Researcher: Let's start with the two chains.
The target, a Nucleotide modification associated domain-containing protein from Pseudomonadota, possibly one domain of it: MKIVFSRKGFDTGSGGGASPVVDGRPVSLPIPERRGRGIPYGALGLGDAVAAASRGRVTADDPCHLDPMFENGRCAFGQAGAAQAHLANRGVGAGDVFLFFGLFETPGTRERHHRIFGALEVEEVVPLGPAPDAAGQPHGFTRRHPHTEGRWPAANALYLGRGTLARTAPDALRLTRPGGPLCHWRVPDWLREAGLSYHAHPDRWSEPGILRSVSRGQEFVCDAGDRPEARDWLAAMLGRIAAAG
The starting binder, a nanobody: QVQLQESGGGLVQAGGSLTLSCAVSGLTVSNNTLGWFRQAPGKEREFVAAIEGDSRFTYYTDSVKGRFTISRDNAKNTVFLQMNSLKPEDTAVYYCAANTSQFRLLLRYPRGYHYWGQGTQVTVSS

Backbone model:
Amino acid sequence: MKIVFSRKGFDTGSGGGASPVVDGRPVSLPIPERRGRGIPYGALGLGDAVAAASRGRVTADDPCHLDPMFENGRCAFGQAGAAQAHLANRGVGAGDVFLFFGLFETPGTRERHHRIFGALEVEEVVPLGPAPDAAGQPHGFTRRHPHTEGRWPAANALYLGRGTLARTAPDALRLTRPGGPLCHWRVPDWLREAGLSYHAHPDRWSEPGILRSVSRGQEFVCDAGDRPEARDWLAAMLGRIAAAG
Amino acid sequence: QVQLQESGGGLVQAGGSLTLSCAVSGLTVSNNTLGWFRQAPGKEREFVAAIEGDSRFTYYTDSVKGRFTISRDNAKNTVFLQMNSLKPEDTAVYYCAANTSQFRLLLRYPRGYHYWGQGTQVTVSS
Repeated sequence: MKIVFSRKGFDTGSGGGASPVVDGRPVSLPIPERRGRGIPYGALGLGDAVAAASRGRVTADDPCHLDPMFENGRCAFGQAGAAQAHLANRGVGAGDVFLFFGLFETPGTRERHHRIFGALEVEEVVPLGPAPDAAGQPHGFTRRHPHTEGRWPAANALYLGRGTLARTAPDALRLTRPGGPLCHWRVPDWLREAGLSYHAHPDRWSEPGILRSVSRGQEFVCDAGDRPEARDWLAAMLGRIAAAG
Repeated sequence: QVQLQESGGGLVQAGGSLTLSCAVSGLTVSNNTLGWFRQAPGKEREFVAAIEGDSRFTYYTDSVKGRFTISRDNAKNTVFLQMNSLKPEDTAVYYCAANTSQFRLLLRYPRGYHYWGQGTQVTVSS
């Protein structure tokens, strides 16, 4: 079983700010759509949130790259280019799990941290290629998925399965250690033994229970194998993500 | 209101058999994951078996594979646990549970189930 830490939402390089926690709920702000097509943030009710987070650089009228998409307990996640080639080369597919994380800002203190805010339990991978059309649109989604339209690198695919957004922001879903720095993550001991892609250098694991995460990159793959402690940790994370508020 | 009612527990000698039943109301067994859990005295509630809604997939803990069979009757909205070759280690309160949550991984964990029966005692004498 593979576990993927998948970076999503606004950050300094994409959107120009952090996603908010609103009334105890993490609100991941999808990044702006660069290809000039997409649902505007205002149509998602995110206009005020993106304007505040970006200091006005992103507005309600701007097109949104709405990915991953969540509807009725289902998730559609698109990936392309080098990031998709990495997932494919690592054999990420049916039976594997994405943990979506991003940059968030704590209300009041305005402290920035990385947090898990959603998950996808993969059932299917659909190759789309560089020039997808409406035939690639996943069944059961009312909105057009961004990866099913426009032009892409040849490595362009959808990951489909069971998924939901967290309705709360518990400390257990927070990655960044108290007091920071931002890229210093609290991680279970088994993750060091299993390894994480792009994190092979021993210096990233030098402090027990802490990972010095890379500041860039989207898809960090762990091959957890059949480790019972990894399965139990993942069930605890998924249970917190699926919990009602 | 969703209700789960277990029956069929009792006292049985080692090597014997029992069939547990779980009558379900307020949800449809063909649309939900149904599971059996057990709790021995002084132990935590542990996974025994599960059956997915419309799929044919069944799941078992290793200690019961080849001895226990989970099944369902959609017309009666009932789930069964056939327990064969019973051992003293199988002595526990057996619970029926229903999972309406999204994640398949959670079907092996009590936290993945939203509705629970009251339990039925199974005692296996040596």
Where does the binder sit?

Modeller: Mostly through CDR3, against target helix residues Arg231 to Ala242, strand residues Met1, Ala119, Glu121 and Arg162 to Thr164, and loop residues Gly73 and Ala243. Binder Phe103, Leu105 and Leu106 supply greasy contacts, while Glu52 in CDR2 forms a salt bridge with target Arg162. Numbering runs straight along each chain. Structures and binding changes alike come from a prediction model, and nothing here is measured in the lab.

Researcher: The first mutant is p.Gln102Glu + p.Leu105Ala + p.Tyr109Phe, all in CDR3. How does it fare?

Modeller: It ranks far worse than the starting design, which stays the incumbent. Leu105 packs on target Arg231, Leu234, Ala235 and Leu238, Tyr109 hydrogen-bonds to Asp232, and Gln102 lies on Gly73 and Thr164. The mutant has no reliable predicted pose, so its new contacts can't be read. Alanine's small side chain probably leaves the helix poorly covered, but the three mutations aren't separated.

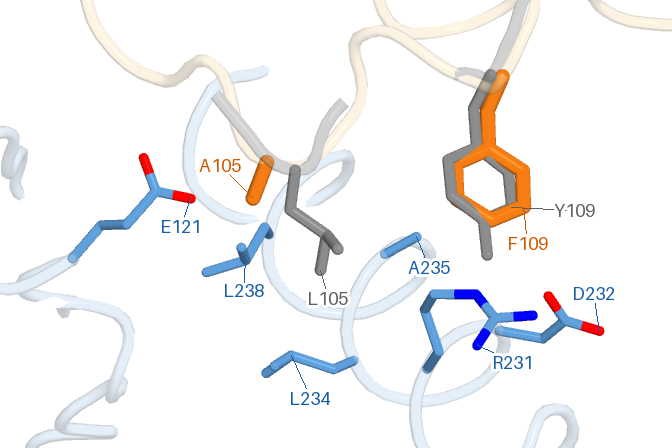
Close-up of p.Leu105Ala and p.Tyr109Phe laid onto the earlier pose, with old side chains gray, new ones orange, and target Glu121, Arg231, Asp232, Leu234, Ala235 and Leu238 blue. In every panel, a dashed line is a polar contact in that particular model; the description keeps to bonds found in a majority of the models.

Researcher: What if position 105 grows instead, in p.Leu105Phe + p.Arg111Val?

Modeller: This mutant comes out ahead in the prediction and becomes the incumbent. Phe105 keeps Leu105's helix contacts and its backbone hydrogen bond to target Glu121, and adds Met1. Arg111 gives up a side-chain hydrogen bond to the backbone of Ala236 and its place near like-charged Arg240; Val111 rests on Gly239 instead. The larger aromatic ring likely suits this greasy patch, though Val111 may share the credit.

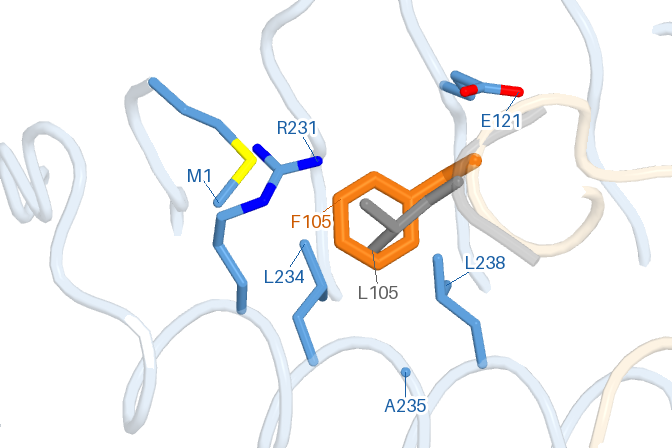
Close-up of p.Leu105Phe beside target Met1, Glu121, Arg231, Leu234, Ala235 and Leu238.

Researcher: Next, p.Gln102Leu + p.Arg104Glu + p.Phe105Met. Does a flexible greasy side chain serve as well at 105?

Modeller: Not in this combination: predicted binding is far lower, and the incumbent stays. Before the change, Phe105 covers Met1 and the helix, Arg104 lies along target Arg162, and Gln102 touches Gly73. Afterwards the model settles on no trustworthy placement. Methionine lacks the aromatic ring, which may matter, but the result can't be pinned on any one mutation.

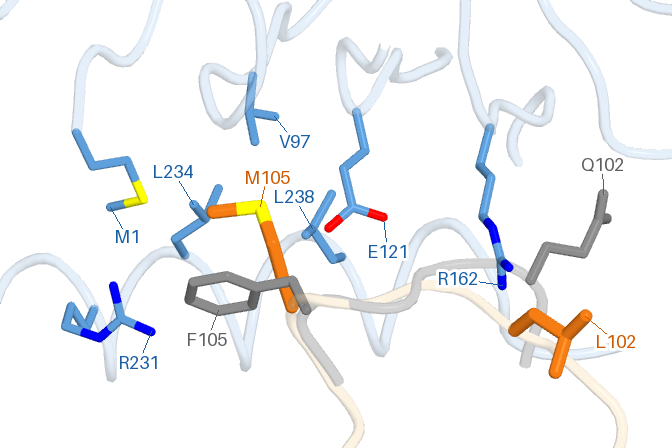
Close-up of p.Phe105Met and p.Gln102Leu laid onto the earlier pose, near target Met1, Val97, Glu121, Arg162, Arg231, Leu234 and Leu238.

Researcher: And p.Arg104Gln + p.Phe105Asp + p.Leu106Ile?

Modeller: It is a far poorer predicted binder, so the incumbent is unchanged. Phe105 and Leu106 both pack on target Ala235 and Leu238, and Arg104 makes a backbone hydrogen bond to Glu121. None of these contacts can be traced with confidence in the mutant. A charged aspartate is probably unwelcome where Phe105 meets greasy residues; what the other two mutations contribute stays open.

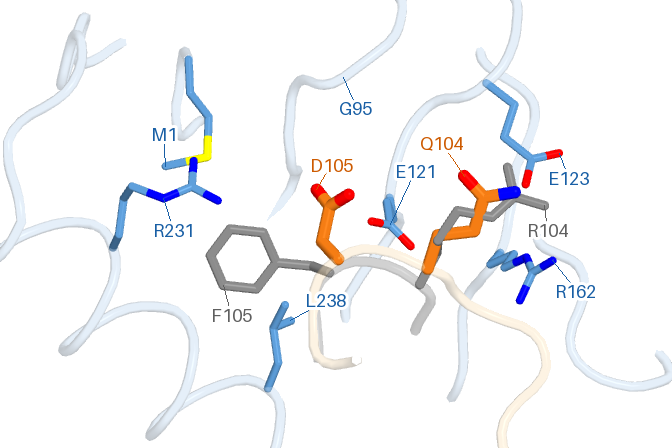
Close-up of p.Phe105Asp and p.Arg104Gln laid onto the earlier pose, near target Met1, Gly95, Glu121, Glu123, Arg162, Arg231 and Leu238.

Researcher: Now p.Gln102Tyr + p.Phe105Leu, which puts the original leucine back at 105.

Modeller: It ranks worse, though the pose remains readable, and the incumbent holds. Leu105 keeps the backbone hydrogen bond to Glu121 and its packing on Leu234, Ala235 and Leu238, but loses Met1 and Arg231. Tyr102 still touches Gly73, as Gln102 does. The smaller side chain at 105 plausibly explains the drop, with some doubt because Tyr102 changes too.

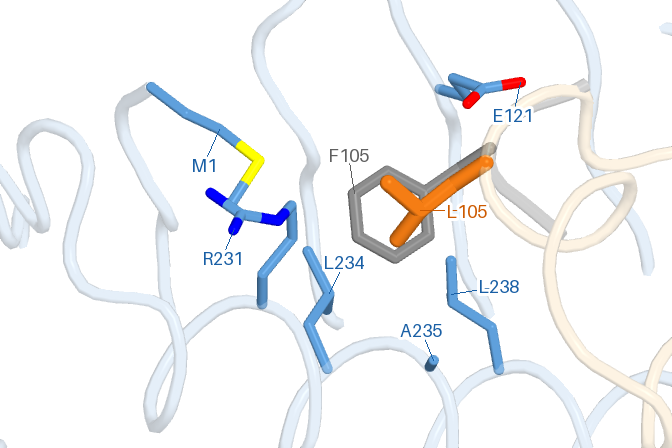
Close-up of p.Phe105Leu beside target Met1, Glu121, Arg231, Leu234, Ala235 and Leu238.

Researcher: What about p.Gln102Thr + p.Arg104Tyr?

Modeller: Predicted affinity is far lower, and the incumbent stays. Gln102 packs on target Gly73; Arg104 packs on Arg162 despite the like charge, and bonds through its backbone to Glu121. The mutant's interface can't be read reliably. The old contacts don't show why this pair does so badly, or which mutation matters more.

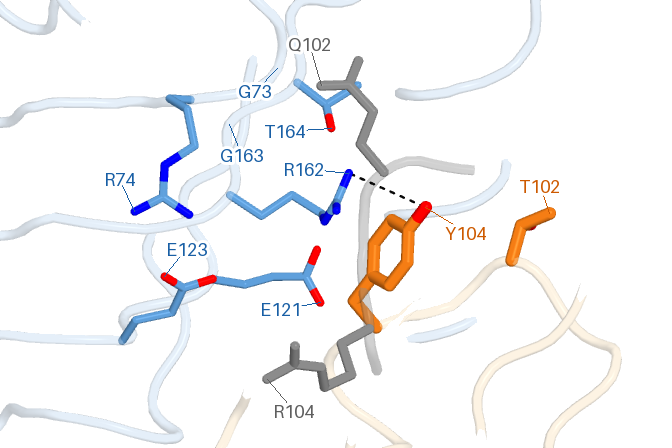
Close-up of p.Arg104Tyr and p.Gln102Thr near target Gly73, Arg74, Glu121, Glu123, Arg162, Gly163 and Thr164.

Researcher: Try the neighbouring pair, p.Phe103Leu + p.Arg104Asp.

Modeller: It falls far behind the incumbent, which is kept. Phe103 reaches across strand and helix, touching Ala119, Glu121, Gly163, Thr164, Leu238, Ile241 and Ala242. No dependable pose emerges for the mutant. Leucine is smaller and not aromatic, so it may fill this junction less well, but Arg104Asp changes at the same time and could be responsible.

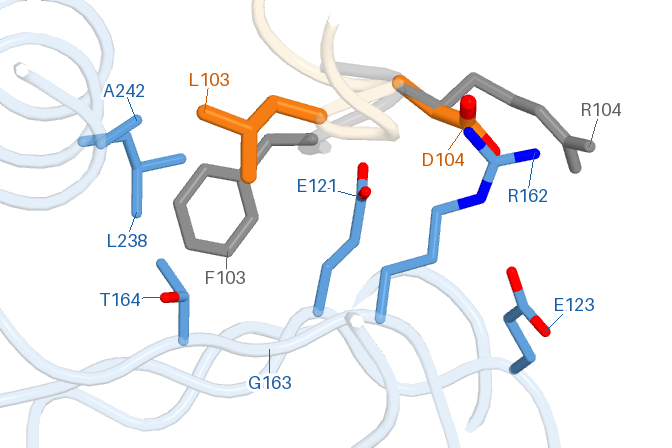
Close-up of p.Phe103Leu and p.Arg104Asp laid onto the earlier pose, near target Glu121, Glu123, Arg162, Gly163, Thr164, Leu238 and Ala242.

Researcher: Does the CDR2 residue matter? The mutant is p.Glu52Tyr + p.Arg104His.

Modeller: The pair ranks far worse in the prediction, leaving the incumbent in place. Glu52 has a salt bridge with target Arg162, the same residue that Arg104 packs on. Tyrosine has no negative charge to replace that bridge, which probably hurts. The predicted pose is too uncertain to show what Tyr52 or His104 does, and the two effects can't be split.

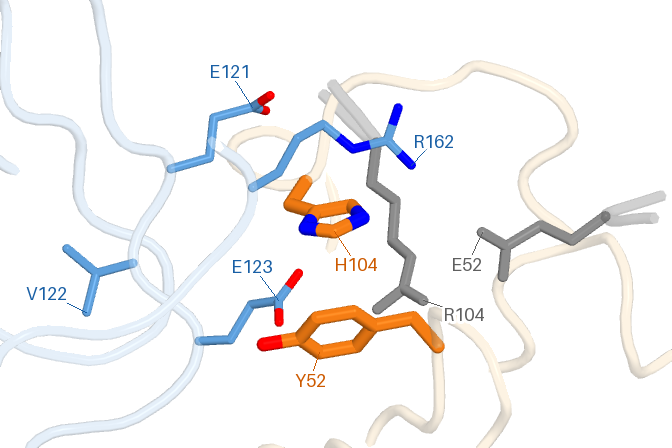
Close-up of p.Arg104His and p.Glu52Tyr near target Glu121, Val122, Glu123 and Arg162.

Researcher: Back to CDR3, with p.Gln102Thr + p.Tyr109Asn.

Modeller: Another far poorer predicted binder, so nothing is carried forward. In the incumbent, Tyr109 packs on target Ala235 and Gln102 on Gly73. Asparagine is smaller and lacks the ring, so it likely covers Ala235 less well. That remains tentative: Thr102 is present too, and the mutant's placement isn't reliable.

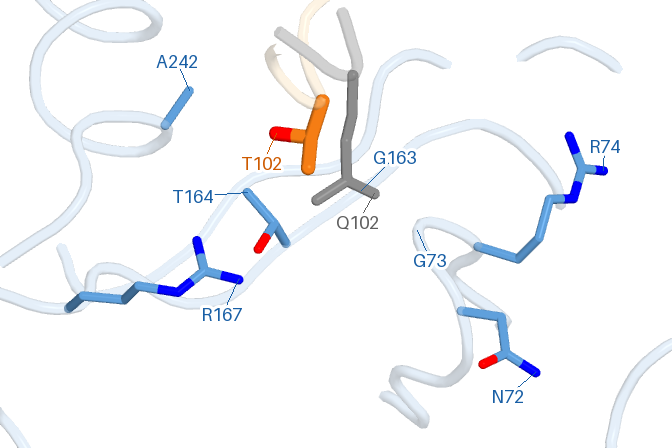
Close-up of p.Gln102Thr laid onto the earlier pose, near target Asn72, Gly73, Arg74, Gly163, Thr164, Arg167 and Ala242.

Researcher: Next, p.Thr33Ser + p.Gln102Pro + p.Arg108Phe, spanning CDR1 and CDR3.

Modeller: Predicted binding is improved, and this mutant becomes the incumbent. Pro102 packs on target Thr164 as well as Gly73, where Gln102 reaches only Gly73. Positions 33 and 108 have no lasting target contact before or after, and Arg104 no longer sits close to the like charge of Arg162. The added packing at 102 may help, but the three mutations aren't tested apart.

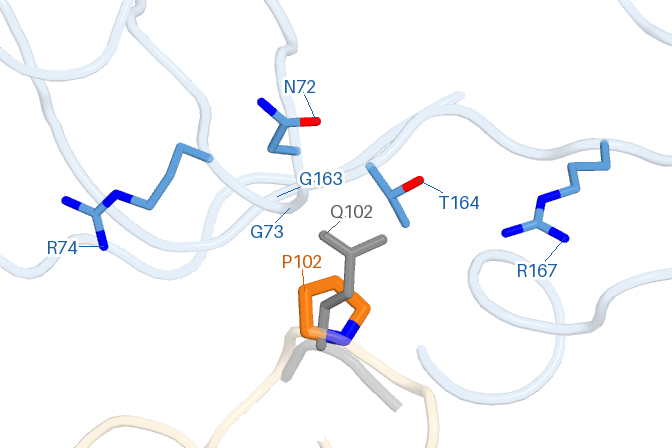
Close-up of p.Gln102Pro near target Asn72, Gly73, Arg74, Gly163, Thr164 and Arg167.

Researcher: And p.Arg56Asp + p.His114Asn, one in CDR2 and one in CDR3?

Modeller: Predicted affinity is about the same, and the incumbent stays. Arg56 has no steady contact with the target, nor does Asp56. His114 only grazes Ala242 and Ala243, and Asn114 loses even that. Such slight contact probably contributes little.

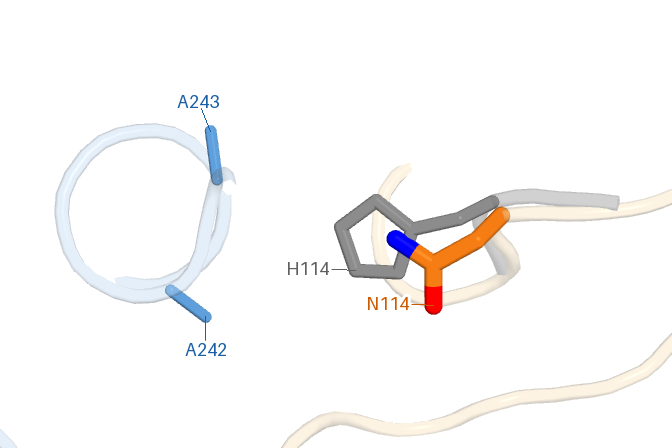
Close-up of p.His114Asn near target Ala242 and Ala243.

Researcher: What of p.Ser30Gly + p.Phe57Asn, in CDR1 and CDR2?

Modeller: Essentially no change in the ranking, so the incumbent remains. Neither position holds a steady target contact, before or after. That fits the flat result, even though Phe57Asn swaps an aromatic side chain for a polar one.

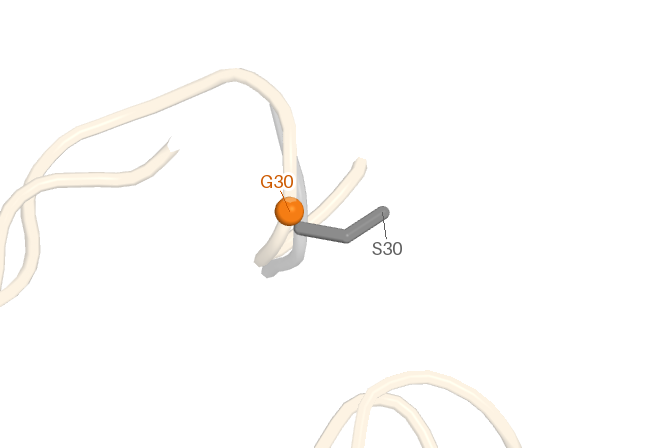
Close-up of p.Ser30Gly, with no target residue close enough to be drawn.

Researcher: Now p.Asn31Thr joins the earlier pair, giving p.Asn31Thr + p.Arg56Asp + p.His114Asn.

Modeller: It scarcely moves in the prediction, and the incumbent is kept. Residue 31 in CDR1 doesn't hold onto the target as asparagine or threonine. As before, residue 56 stays clear and the faint His114 touch disappears. The outcome again suggests that these places carry little of the interface.

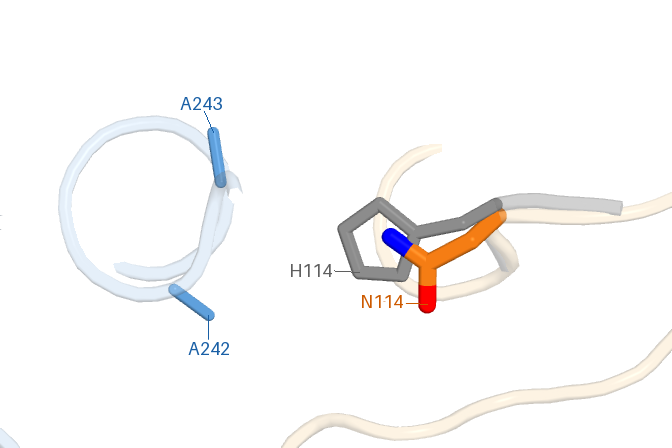
Close-up of p.His114Asn, in the mutant that also carries p.Asn31Thr, near target Ala242 and Ala243.

Researcher: How about p.Leu106Ala + p.Tyr109Phe?

Modeller: This one drops far behind, and the incumbent stands. Leu106 packs on target Ala235 and Leu238, and Tyr109 also covers Ala235. In the mutant the binder shifts, both replacements lose steady contact, and Phe103 comes away from Ile241 and Ala242. Alanine's loss of greasy bulk may loosen the helix contact, but Tyr109Phe can't be excluded as a cause.

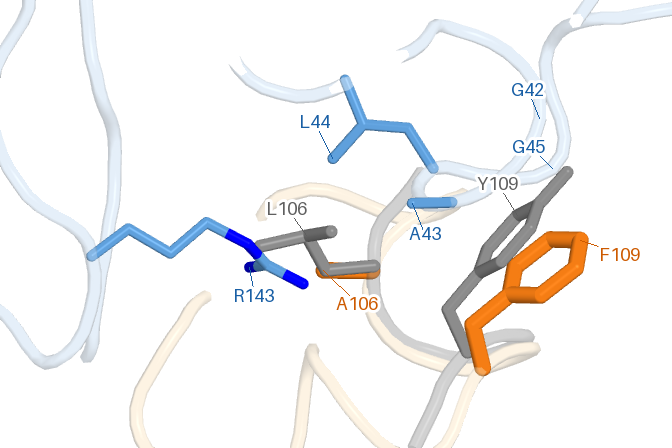
Close-up of p.Tyr109Phe and p.Leu106Ala, the old binder laid onto the new pose, near target Gly42, Ala43, Leu44, Gly45 and Arg143.

Researcher: Then p.Ser101Ala + p.Phe103Asp + p.Tyr109Asn?

Modeller: Predicted binding is greatly reduced, so the incumbent doesn't change. Phe103 packs on Ala119, Arg162, Gly163, Thr164, Leu238, Ile241 and Ala242; Tyr109 covers Ala235, and Ser101 makes only a passing touch on Ala242. The mutant's pose isn't trustworthy. Putting a charge in place of Phe103's ring is a likely problem, though not an isolated one.

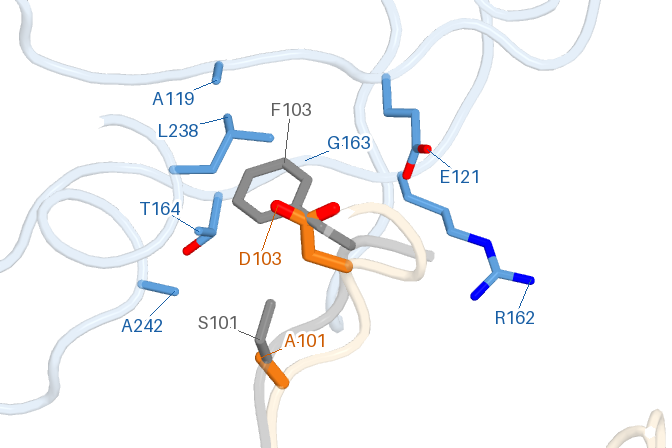
Close-up of p.Phe103Asp and p.Ser101Ala laid onto the earlier pose, near target Ala119, Glu121, Arg162, Gly163, Thr164, Leu238 and Ala242.

Researcher: And p.Thr28Ser + p.Asn99Ser?

Modeller: The two designs are nearly level in predicted affinity, and the incumbent is retained. Residue 28 in CDR1 and residue 99 in CDR3 have no steady target contact in either version. Small polar replacements there appear to be tolerated.

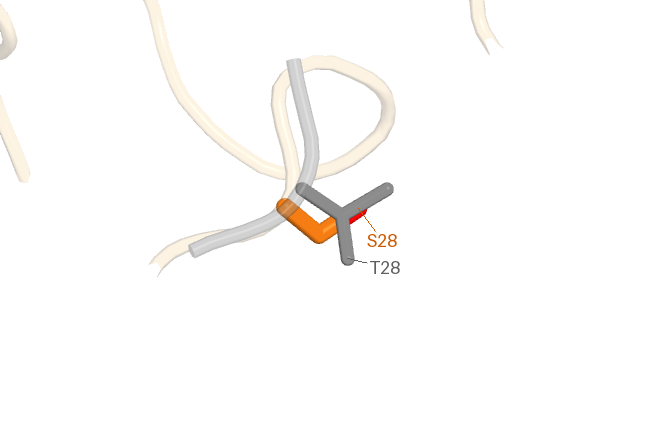
Close-up of p.Thr28Ser, with no target residue close enough to be drawn.

Researcher: Which design stands at the end?

Modeller: The one carrying p.Thr33Ser + p.Gln102Pro + p.Leu105Phe + p.Arg108Phe + p.Arg111Val. It ranks far better than the starting design, with a confident predicted interface.
The final binder: QVQLQESGGGLVQAGGSLTLSCAVSGLTVSNNSLGWFRQAPGKEREFVAAIEGDSRFTYYTDSVKGRFTISRDNAKNTVFLQMNSLKPEDTAVYYCAANTSPFRFLLFYPVGYHYWGQGTQVTVSS

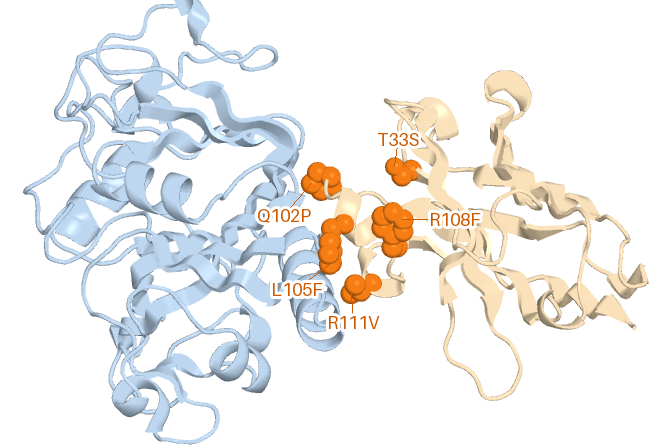
The whole final complex, target pale blue and binder pale orange, with the side chains that differ from the start as orange spheres.

Researcher: So what does this target want from a binder?

Modeller: The predictions favor a greasy CDR3 held against the helix and neighbouring strands. Position 105 gives the clearest lesson: phenylalanine reaches Met1 and the helix, leucine ranks lower, and the mutants with alanine, methionine or aspartate do far worse, each alongside other mutations. Keep Phe103, since leucine and aspartate both appear in failing combinations, and keep Leu106, where isoleucine and alanine do too.

Researcher: And the polar positions?

Modeller: Keep Glu52 for its negative charge facing target Arg162; its one replacement, tyrosine, was tried only alongside Arg104His. Keep Arg104 as well: every mutant that changes it is predicted far worse, though never alone, and the contacts don't say why. Tyr109 is safest as tyrosine, since phenylalanine and asparagine appear only in losing mutants. Proline at 102 and valine at 111 belong to improved combinations, so their own shares are unknown. Avoid shrinking or charging the greasy contacts at 103, 105 and 106. Positions 28, 30, 31, 56, 57, 99 and 114 look free to vary in the ways tried, with little predicted gain or loss.